Substitutions in a minibinder against a DUF6318 family protein

The target was a DUF6318 family protein from Micrococcaceae.

Target sequence: MKSSSKKSAVKWLLGGFTALILTISLTGCSQTAEESPELEKTTDASLAETAEYVPASADGPAQNVPEPRLPVSATENSEDGAKATLEYFWEAEAFASLTGNGDSLAVVSDDSCAFCHESIDGWPKNYEDGYWSVLHGDIIVNVTEVVTSEEDDEEESVAHIYFELTEPATDFYNEEGKHLEASFDETDTQDWFAILNYDATAQIWKVEWLGFEDDVVWEE

Starting binder sequence: MTRMEEIVEEVSRILKDELPEDPQEALIYILRKRPRWVLIEVYEEMGRLLREEGSPEAREELKRVRH

Predicted starting complex, target first:
Amino acid sequence: MKSSSKKSAVKWLLGGFTALILTISLTGCSQTAEESPELEKTTDASLAETAEYVPASADGPAQNVPEPRLPVSATENSEDGAKATLEYFWEAEAFASLTGNGDSLAVVSDDSCAFCHESIDGWPKNYEDGYWSVLHGDIIVNVTEVVTSEEDDEEESVAHIYFELTEPATDFYNEEGKHLEASFDETDTQDWFAILNYDATAQIWKVEWLGFEDDVVWEE
Amino acid sequence: MTRMEEIVEEVSRILKDELPEDPQEALIYILRKRPRWVLIEVYEEMGRLLREEGSPEAREELKRVRH
């Protein structure tokens, strides 16, 4: 009939970790600290909880991926600020693809940006469904031109950014660890275009639109 | 409605581009654009449908898109 395919990332967690967690929790019983405590020395569990980055692989998704950091320069209403925001956007895109967490992307994405929201909403869904990705390199962003405009004294600035994008070879796996045919080799370098707007009150650039340069519709 | 047509219809609600009317051409278009669509399940299904049900021309285009 219908397969109950509502299996999200949750069933991963239930299947994989339960036994180990139960074992660890048994050791914590009783002994009070009153007597010459080596209590601060029960370090084995804390060492096991050390948040080391583990790259994604055929064996499973990445763990403890460092969250991208929006640089202070990105808060400036300038060409450099717009450029830094776009570079951060792609770091946040990679982070979302490795973790299923689109929050960093959302920070620099305008509500009107369809491209942005496909990633912000889609990566959590992929991970809830048990899929994961492996990036075999960095997303390479090469900004080639930034054009800004200001209209009034109380400006709302807009930046148009031309850039080249190269995506690394990427593998996808399903919850059973099967390598998927959706996987792809490193892409050719492609010409892209982005429109960013600056919110002076919030001191943040947001991506309003981005896509292939050839897809831009100019209304002259 | 075929499964290809269902996928194209669902994608067209999100992707703002004009899509080819033929479902096989529309799937190839979507795969070539590589929208940052993160529904890996849907990408996998598109490839499978083209491989199993597509015309010889669509299958050749699928090979080119995958690299």

Every structure and every change in binding was computed, not measured.

Trial 1 made E44->Y in the binder's third helix. E44 had rested against target L180 and E181 and hydrogen-bonded to the backbone of E181 and A182. Set against the starting design, the variant was predicted to bind far less well. It could not be placed reliably on the target. Those backbone bonds probably outweighed the repulsion between the two glutamates, or the ring was too bulky.

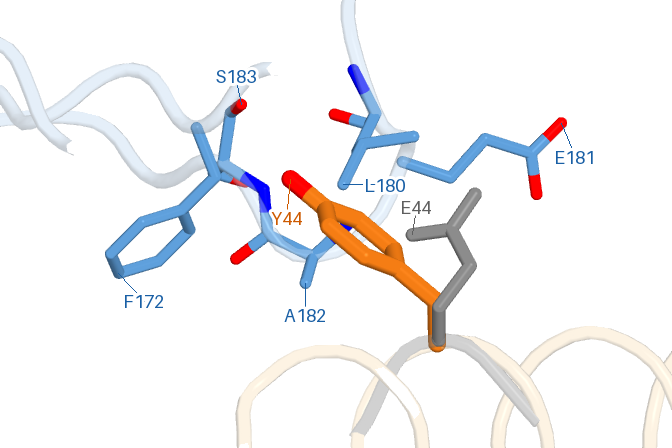
E44->Y laid onto the earlier pose near target L180, E181 and A182, with the old side chain gray, the new one orange and target residues blue. Only one of the repeated predictions is pictured each time, with dashes for its possible hydrogen bonds; a bond that most other predictions lack is treated as absent in the text.

Trial 2 made V38->H at a binder loop position without a steady target contact. The variant was expected to roughly equal the starting design, and was not kept. In a shifted pose, H38 hydrogen-bonded to target E118 and, through its backbone, to N126. Binder R66 lost its salt bridge to target E181, so gains and losses may have cancelled.

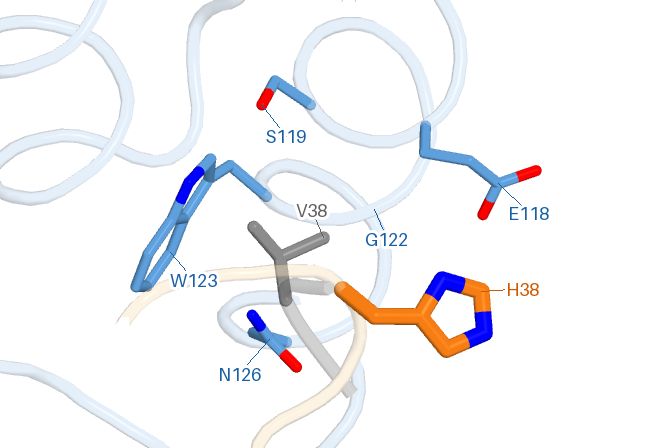
V38->H near target E118, G122 and N126.

Trial 3 combined K33->M + R36->E + E41->V. Binder K33 had paired with target D215, R36 with target E93 and E167, and E41 had lain on target Y131 near D129. This binder underperformed the starting design in the prediction, and its placement was uncertain. Removing positive charges that faced carboxylates was a plausible cause, though no substitution was isolated.

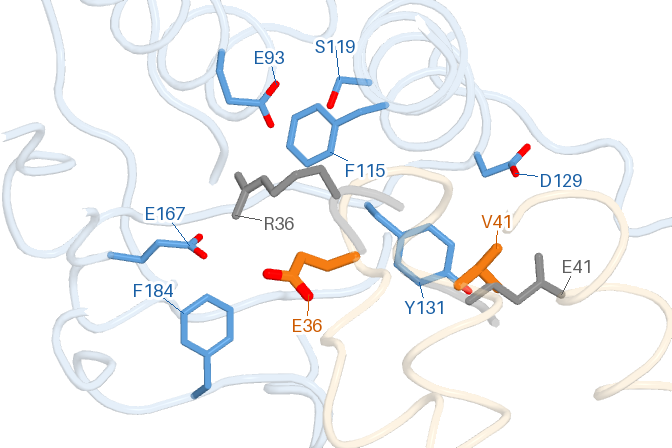
R36->E + E41->V laid onto the earlier pose near target E93, Y131 and E167.

Trial 4 made T2->S + I14->R + E41->D. Binder T2 had no lasting contact, while I14 had touched target E118 and E41 target Y131. Together the substitutions weakened predicted binding. No dependable pose emerged, leaving no new contacts to explain the decline.

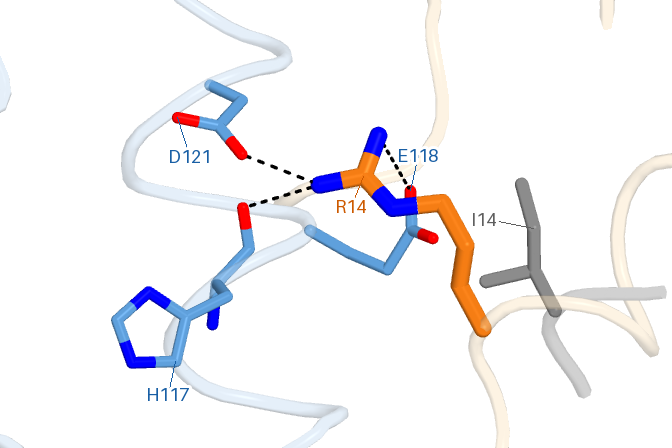
I14->R near target H117, E118 and D121.

Trial 5 combined I14->R + V38->L + R66->L. Binder I14 had touched target E118, V38 had no steady partner, and R66, in the fourth helix, had held target E181 by a salt bridge and a hydrogen bond to its backbone. The variant showed poorer modelled binding. As the pose shifted, R14 paired with target E118, L38 found no partner, and L66 lay against target E181 and A182. The lost polar contacts may have outweighed the new one.

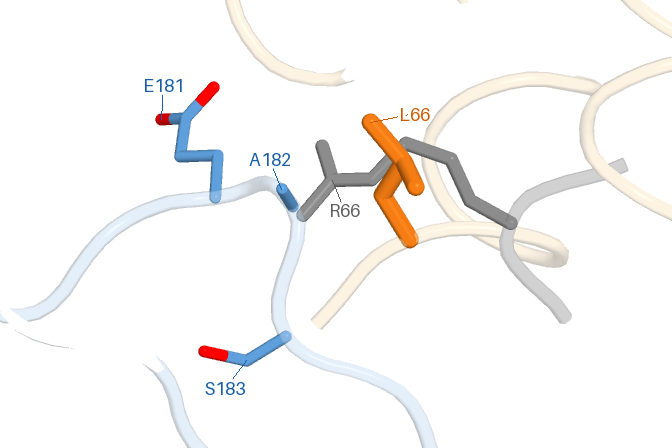
R66->L near target E181, A182 and S183.

Trial 6 tried I40->Y in the binder's third helix, where isoleucine had nestled among target W123, N126, Y131 and F172. Computed binding dropped sharply relative to the starting design. The variant had no trustworthy pose, suggesting that this largely aromatic pocket could not accommodate a larger ring with a polar tip.

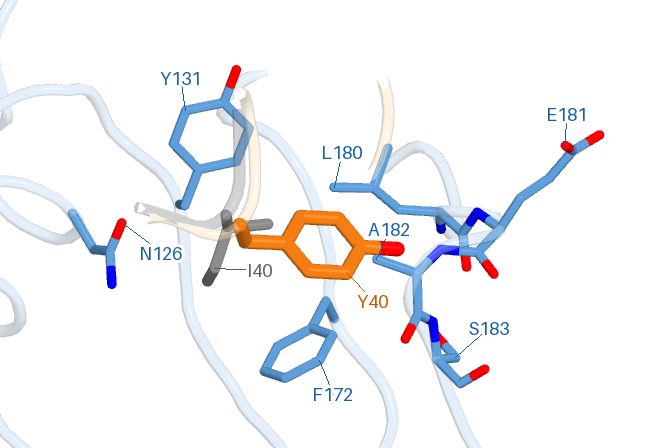
I40->Y laid onto the earlier pose near target N126, Y131 and F172.

Trial 7 made I14->K + I40->L + E44->V, changing the binder's contacts with target E118, the aromatic pocket and the E181 loop, respectively. Compared with the starting design, its predicted binding was far inferior, and its position was unresolved. Valine could not supply the side-chain hydrogen bonds of E44, and leucine may have fitted the pocket poorly, but their effects could not be separated.

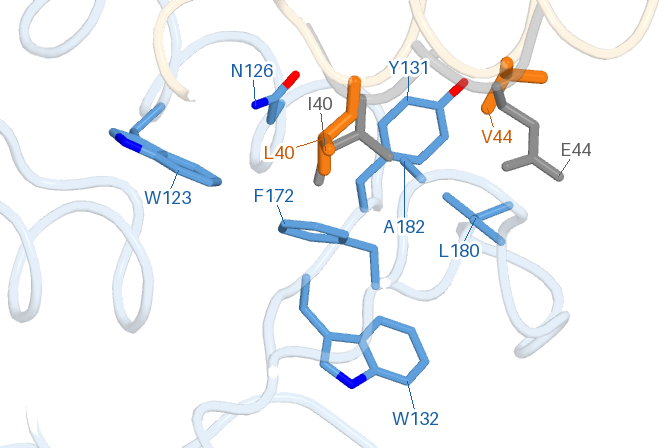
I40->L + E44->V near target W123, Y131, F172 and L180.

Trial 8 combined I14->R + W37->F + K63->E. Binder I14, in the first helix, and W37, in the loop, had both leaned on target E118, while K63 had no steady contact. The variant was expected to surpass the starting design, and became the best design so far with all three substitutions.

In a shifted pose, R14 formed a salt bridge with target E118, F37 settled against target F115 and S119, and E63 stayed free. Binder L15, Y29 and K33 gained contacts with target E118, D215 and D214, respectively. Charge pairing and a smaller ring may have seated the binder better, although R14 had also appeared in two losing variants and could not take the credit alone.

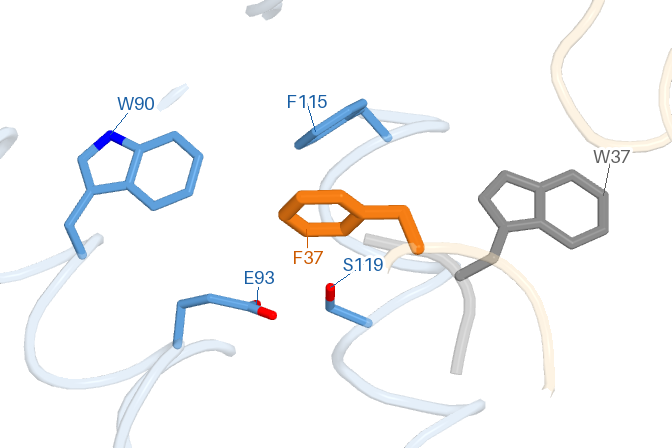
W37->F near target F115 and S119, with the old binder laid onto the new pose.

Trial 9 made Y43->L in the binder's third helix, where tyrosine had only grazed target A182. This binder was predicted to outbind the best design so far by a wide margin, and L43 was carried forward. Leucine also just brushed A182, so its own contact did not explain the gain. The pose moved, with binder K33 trading target D214 for E167, and binder R34 taking over the packing against target F212. The smaller side chain may have acted indirectly, by changing how the binder sat.

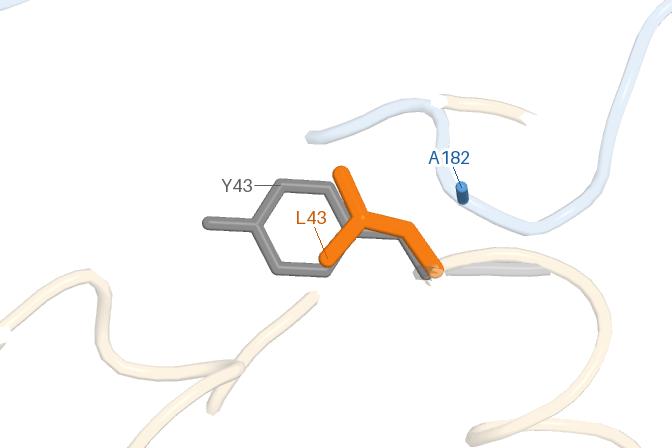
Y43->L beside target A182.

Trial 10 made L15->R + F37->W + I40->V. Binder L15 and F37 now both lay against target E118, and I40 filled the aromatic pocket. The substitutions greatly weakened predicted binding relative to the best design so far, and left no reliable pose. Valine may have underfilled the pocket, though either accompanying change could also have contributed.

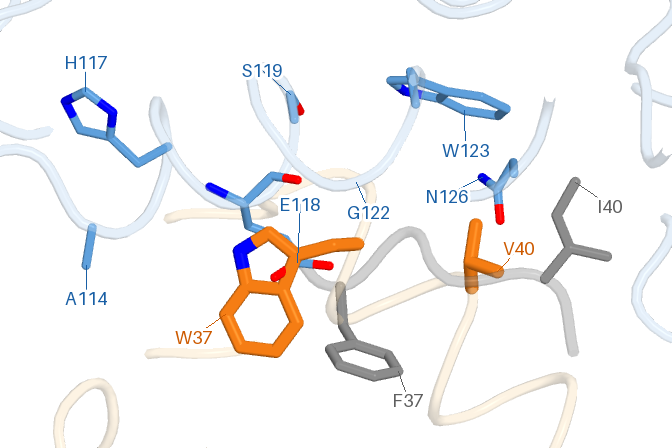
F37->W + I40->V laid onto the earlier pose near target E118, W123 and N126.

Trial 11 made R34->V in the binder's loop, where arginine had lain against target F212 and paired with D215. The variant showed much poorer computed binding. Valine lost the salt bridge and scarcely reached F212, and in the shifted pose binder K33 and R36 let go of target E167 and F115, respectively. This site appeared to need both length and positive charge.

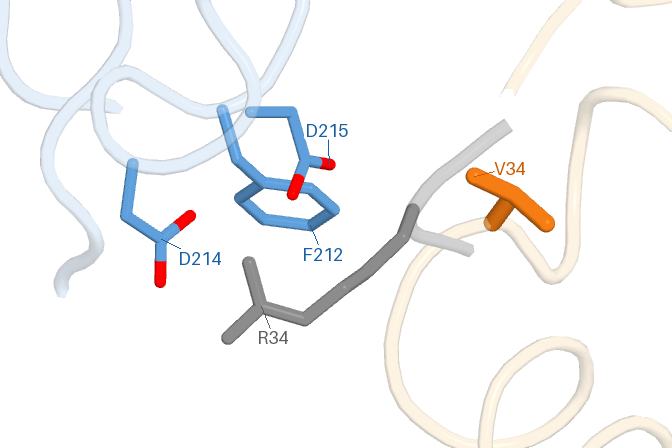
R34->V near target F212, D214 and D215.

Trial 12 tried R36->V + L43->A + R66->W. Binder R36 had touched target W90 and F115 and paired with E167, L43 had brushed target A182, and R66 had hydrogen-bonded to the target backbone at E181 and D185. Modelled binding fell steeply. V36 and A43 made only glancing contacts, and W66 lay on target E181 and A182. The salt bridges from binder positions 33, 34 and 36 all disappeared, which probably accounted for much of the loss.

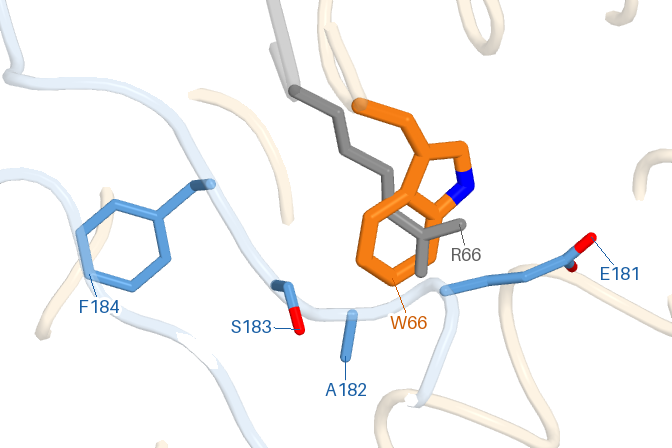
R66->W near target E181, A182 and F184.

Trial 13 combined R34->I + V38->L + L39->P in the binder's loop. R34 had engaged target F212 and D215, and L39 target G122 and K125. V38 by now fitted against target E118, G122 and W123, its backbone hydrogen-bonded to E118 and N126. Against the best design so far, predicted binding was far inferior. In the shifted pose, I34 touched target F115 and F212 without a salt bridge, L38 lost steady contact, and P39 only skimmed target N126. Hydrophobic contact apparently could not make up for the loop's lost polar bonds.

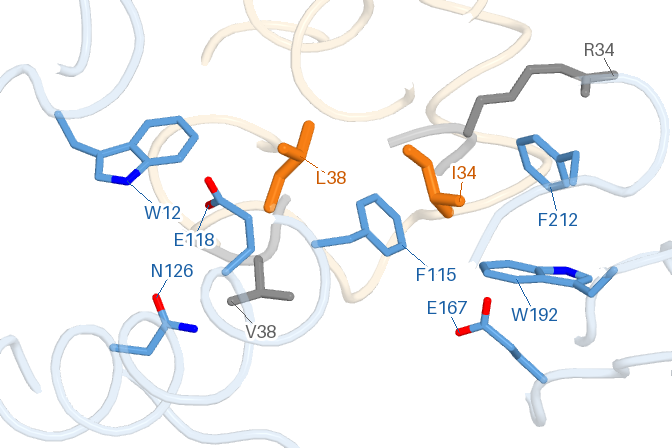
R34->I + V38->L near target F115, E118, N126 and F212.

Trial 14 made R34->T + R36->K + F37->L. The two binder arginines had paired with target D215 and E167, and F37 had rested on target E118. The variant was expected to fall far short of the best design so far. The pose moved, leaving T34 without a partner, K36 on target F115 without a salt bridge, and L37 hardly reaching E118. Keeping a positive charge at position 36 seemed insufficient in this company.

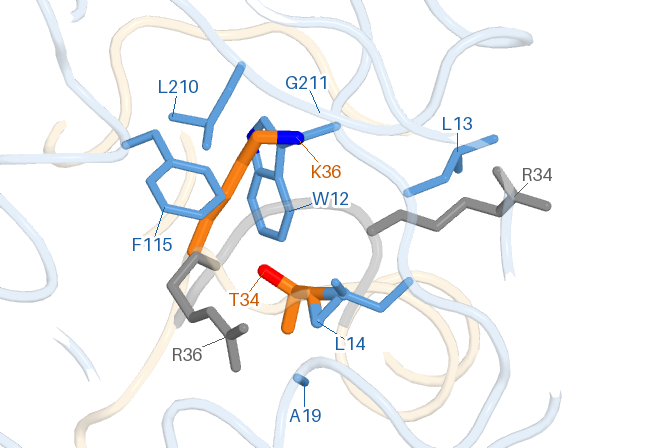
R34->T + R36->K near target F115, L210 and G211, with the old binder laid onto the new pose.

Trial 15 made F37->E, replacing the binder ring that lay against target E118. This binder heavily underperformed the best design so far in the prediction, and could not be positioned with confidence. The likely reason was that it gave up aromatic packing and put a negative charge beside a target carboxylate.

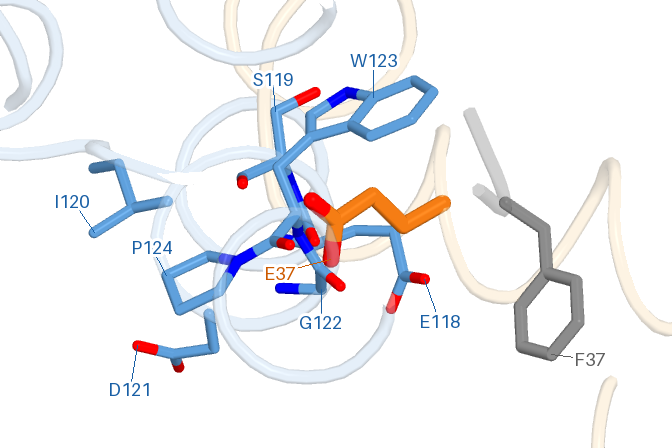
F37->E laid onto the earlier pose near target E118, S119 and D121.

Trial 16 combined K33->R + R34->V + V38->L. Binder K33 had engaged target E167 and F184, R34 target F212 and D215, and V38 the target helix around G122. The substitutions severely weakened computed binding. In a shifted pose R33 took over F212 and D215, but V34 made only faint contacts and L38 no steady ones. A neighbouring arginine apparently could not rescue a loop carrying V34, which had already been costly alone.

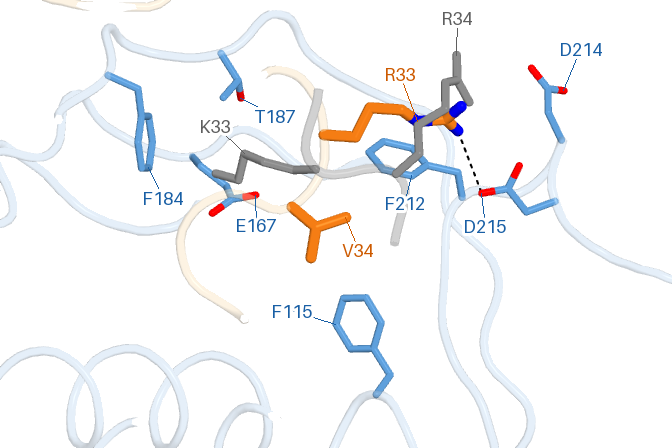
K33->R + R34->V near target E167, F184, F212 and D215.

Trial 17 made K33->P + V38->L + R66->L. Binder K33 had paired with target E167, V38 had bonded to target E118 and N126, and R66 to target E181 and D185. The variant showed much poorer predicted binding and had no credible pose. Proline may have distorted the loop, and L38 may have fitted badly, but neither was tested alone.

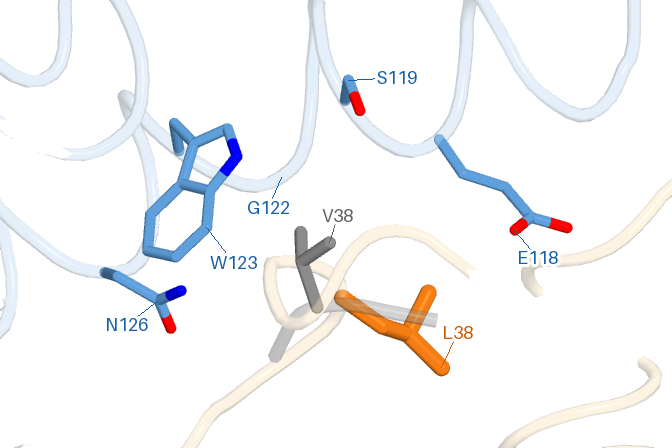
V38->L near target E118, G122, W123 and N126.

Trial 18 tried D17->I + G47->V + R66->L. Binder D17, in a loop, and G47, in the third helix, had no steady contacts, while R66 had bonded to the target backbone at E181 and D185. Modelled binding rose above that of the best design so far, and all three substitutions were kept.

V47 added packing against target E181 and A182, L66 retained the backbone bond to target D185, and I17 stayed off the interface. Binder K33 lost its salt bridge to target E167, and F37 its contact with target E118. The new packing, or one less negative charge near an acidic target, may have helped, but no substitution was isolated.

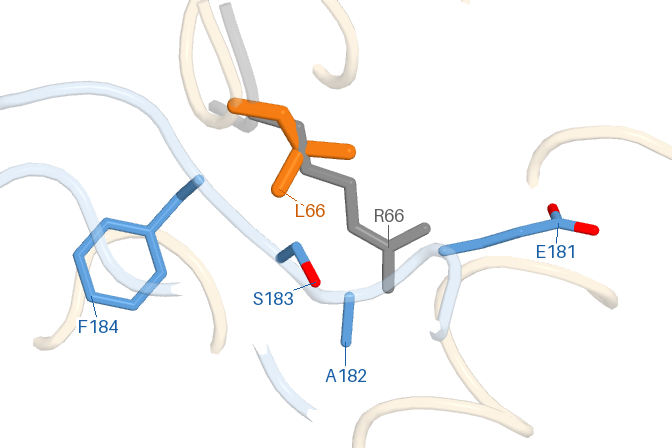
R66->L near target E181, A182, S183 and F184.

The best design overall came from trial 18 and carried I14->R + D17->I + W37->F + Y43->L + G47->V + K63->E + R66->L. It was predicted to bind far better than the starting design, with a confidently modelled interface.

Final binder sequence: MTRMEEIVEEVSRRLKIELPEDPQEALIYILRKRPRFVLIEVLEEMVRLLREEGSPEAREELERVLH

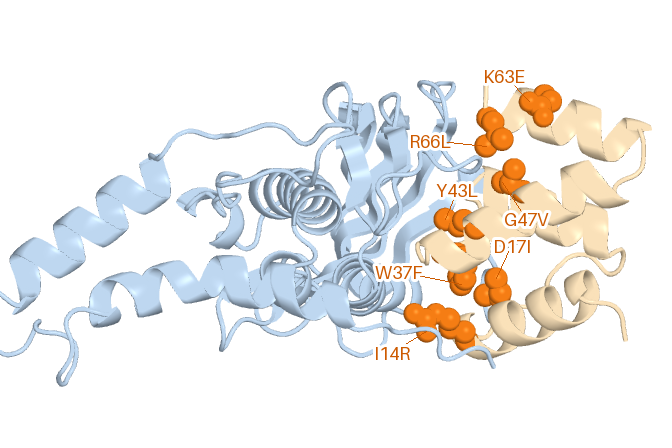
The whole final complex, with the target pale blue, the binder pale orange and side chains that differ from the start as orange spheres.

The predictions favored a binder that met this target's acidic surface with long, positively charged side chains. In the final design, binder R34 paired with target D214 and D215 while lying on F212, and R36 paired with target E93 and E167 while lying on F115. Binder R14 reached target E118, and R48 and R51 reached target E181.

They also favored closely sized hydrophobic residues: binder I40 in the pocket of target W123, Y131 and F172, V38 and L39 against the target helix, and phenylalanine at 37. Along the target's E181 loop, the preferred binder kept E44 for hydrogen bonds to the backbone, with V47 alongside and leucine rather than tyrosine at 43. Arginine at 66 was dispensable in that combination.

The clearest things to avoid, each predicted to be very costly alone, were tyrosine at binder position 40 or 44, valine at 34 and glutamate at 37. Every variant that replaced R36 or carried L38 was also disfavored, though always alongside other substitutions.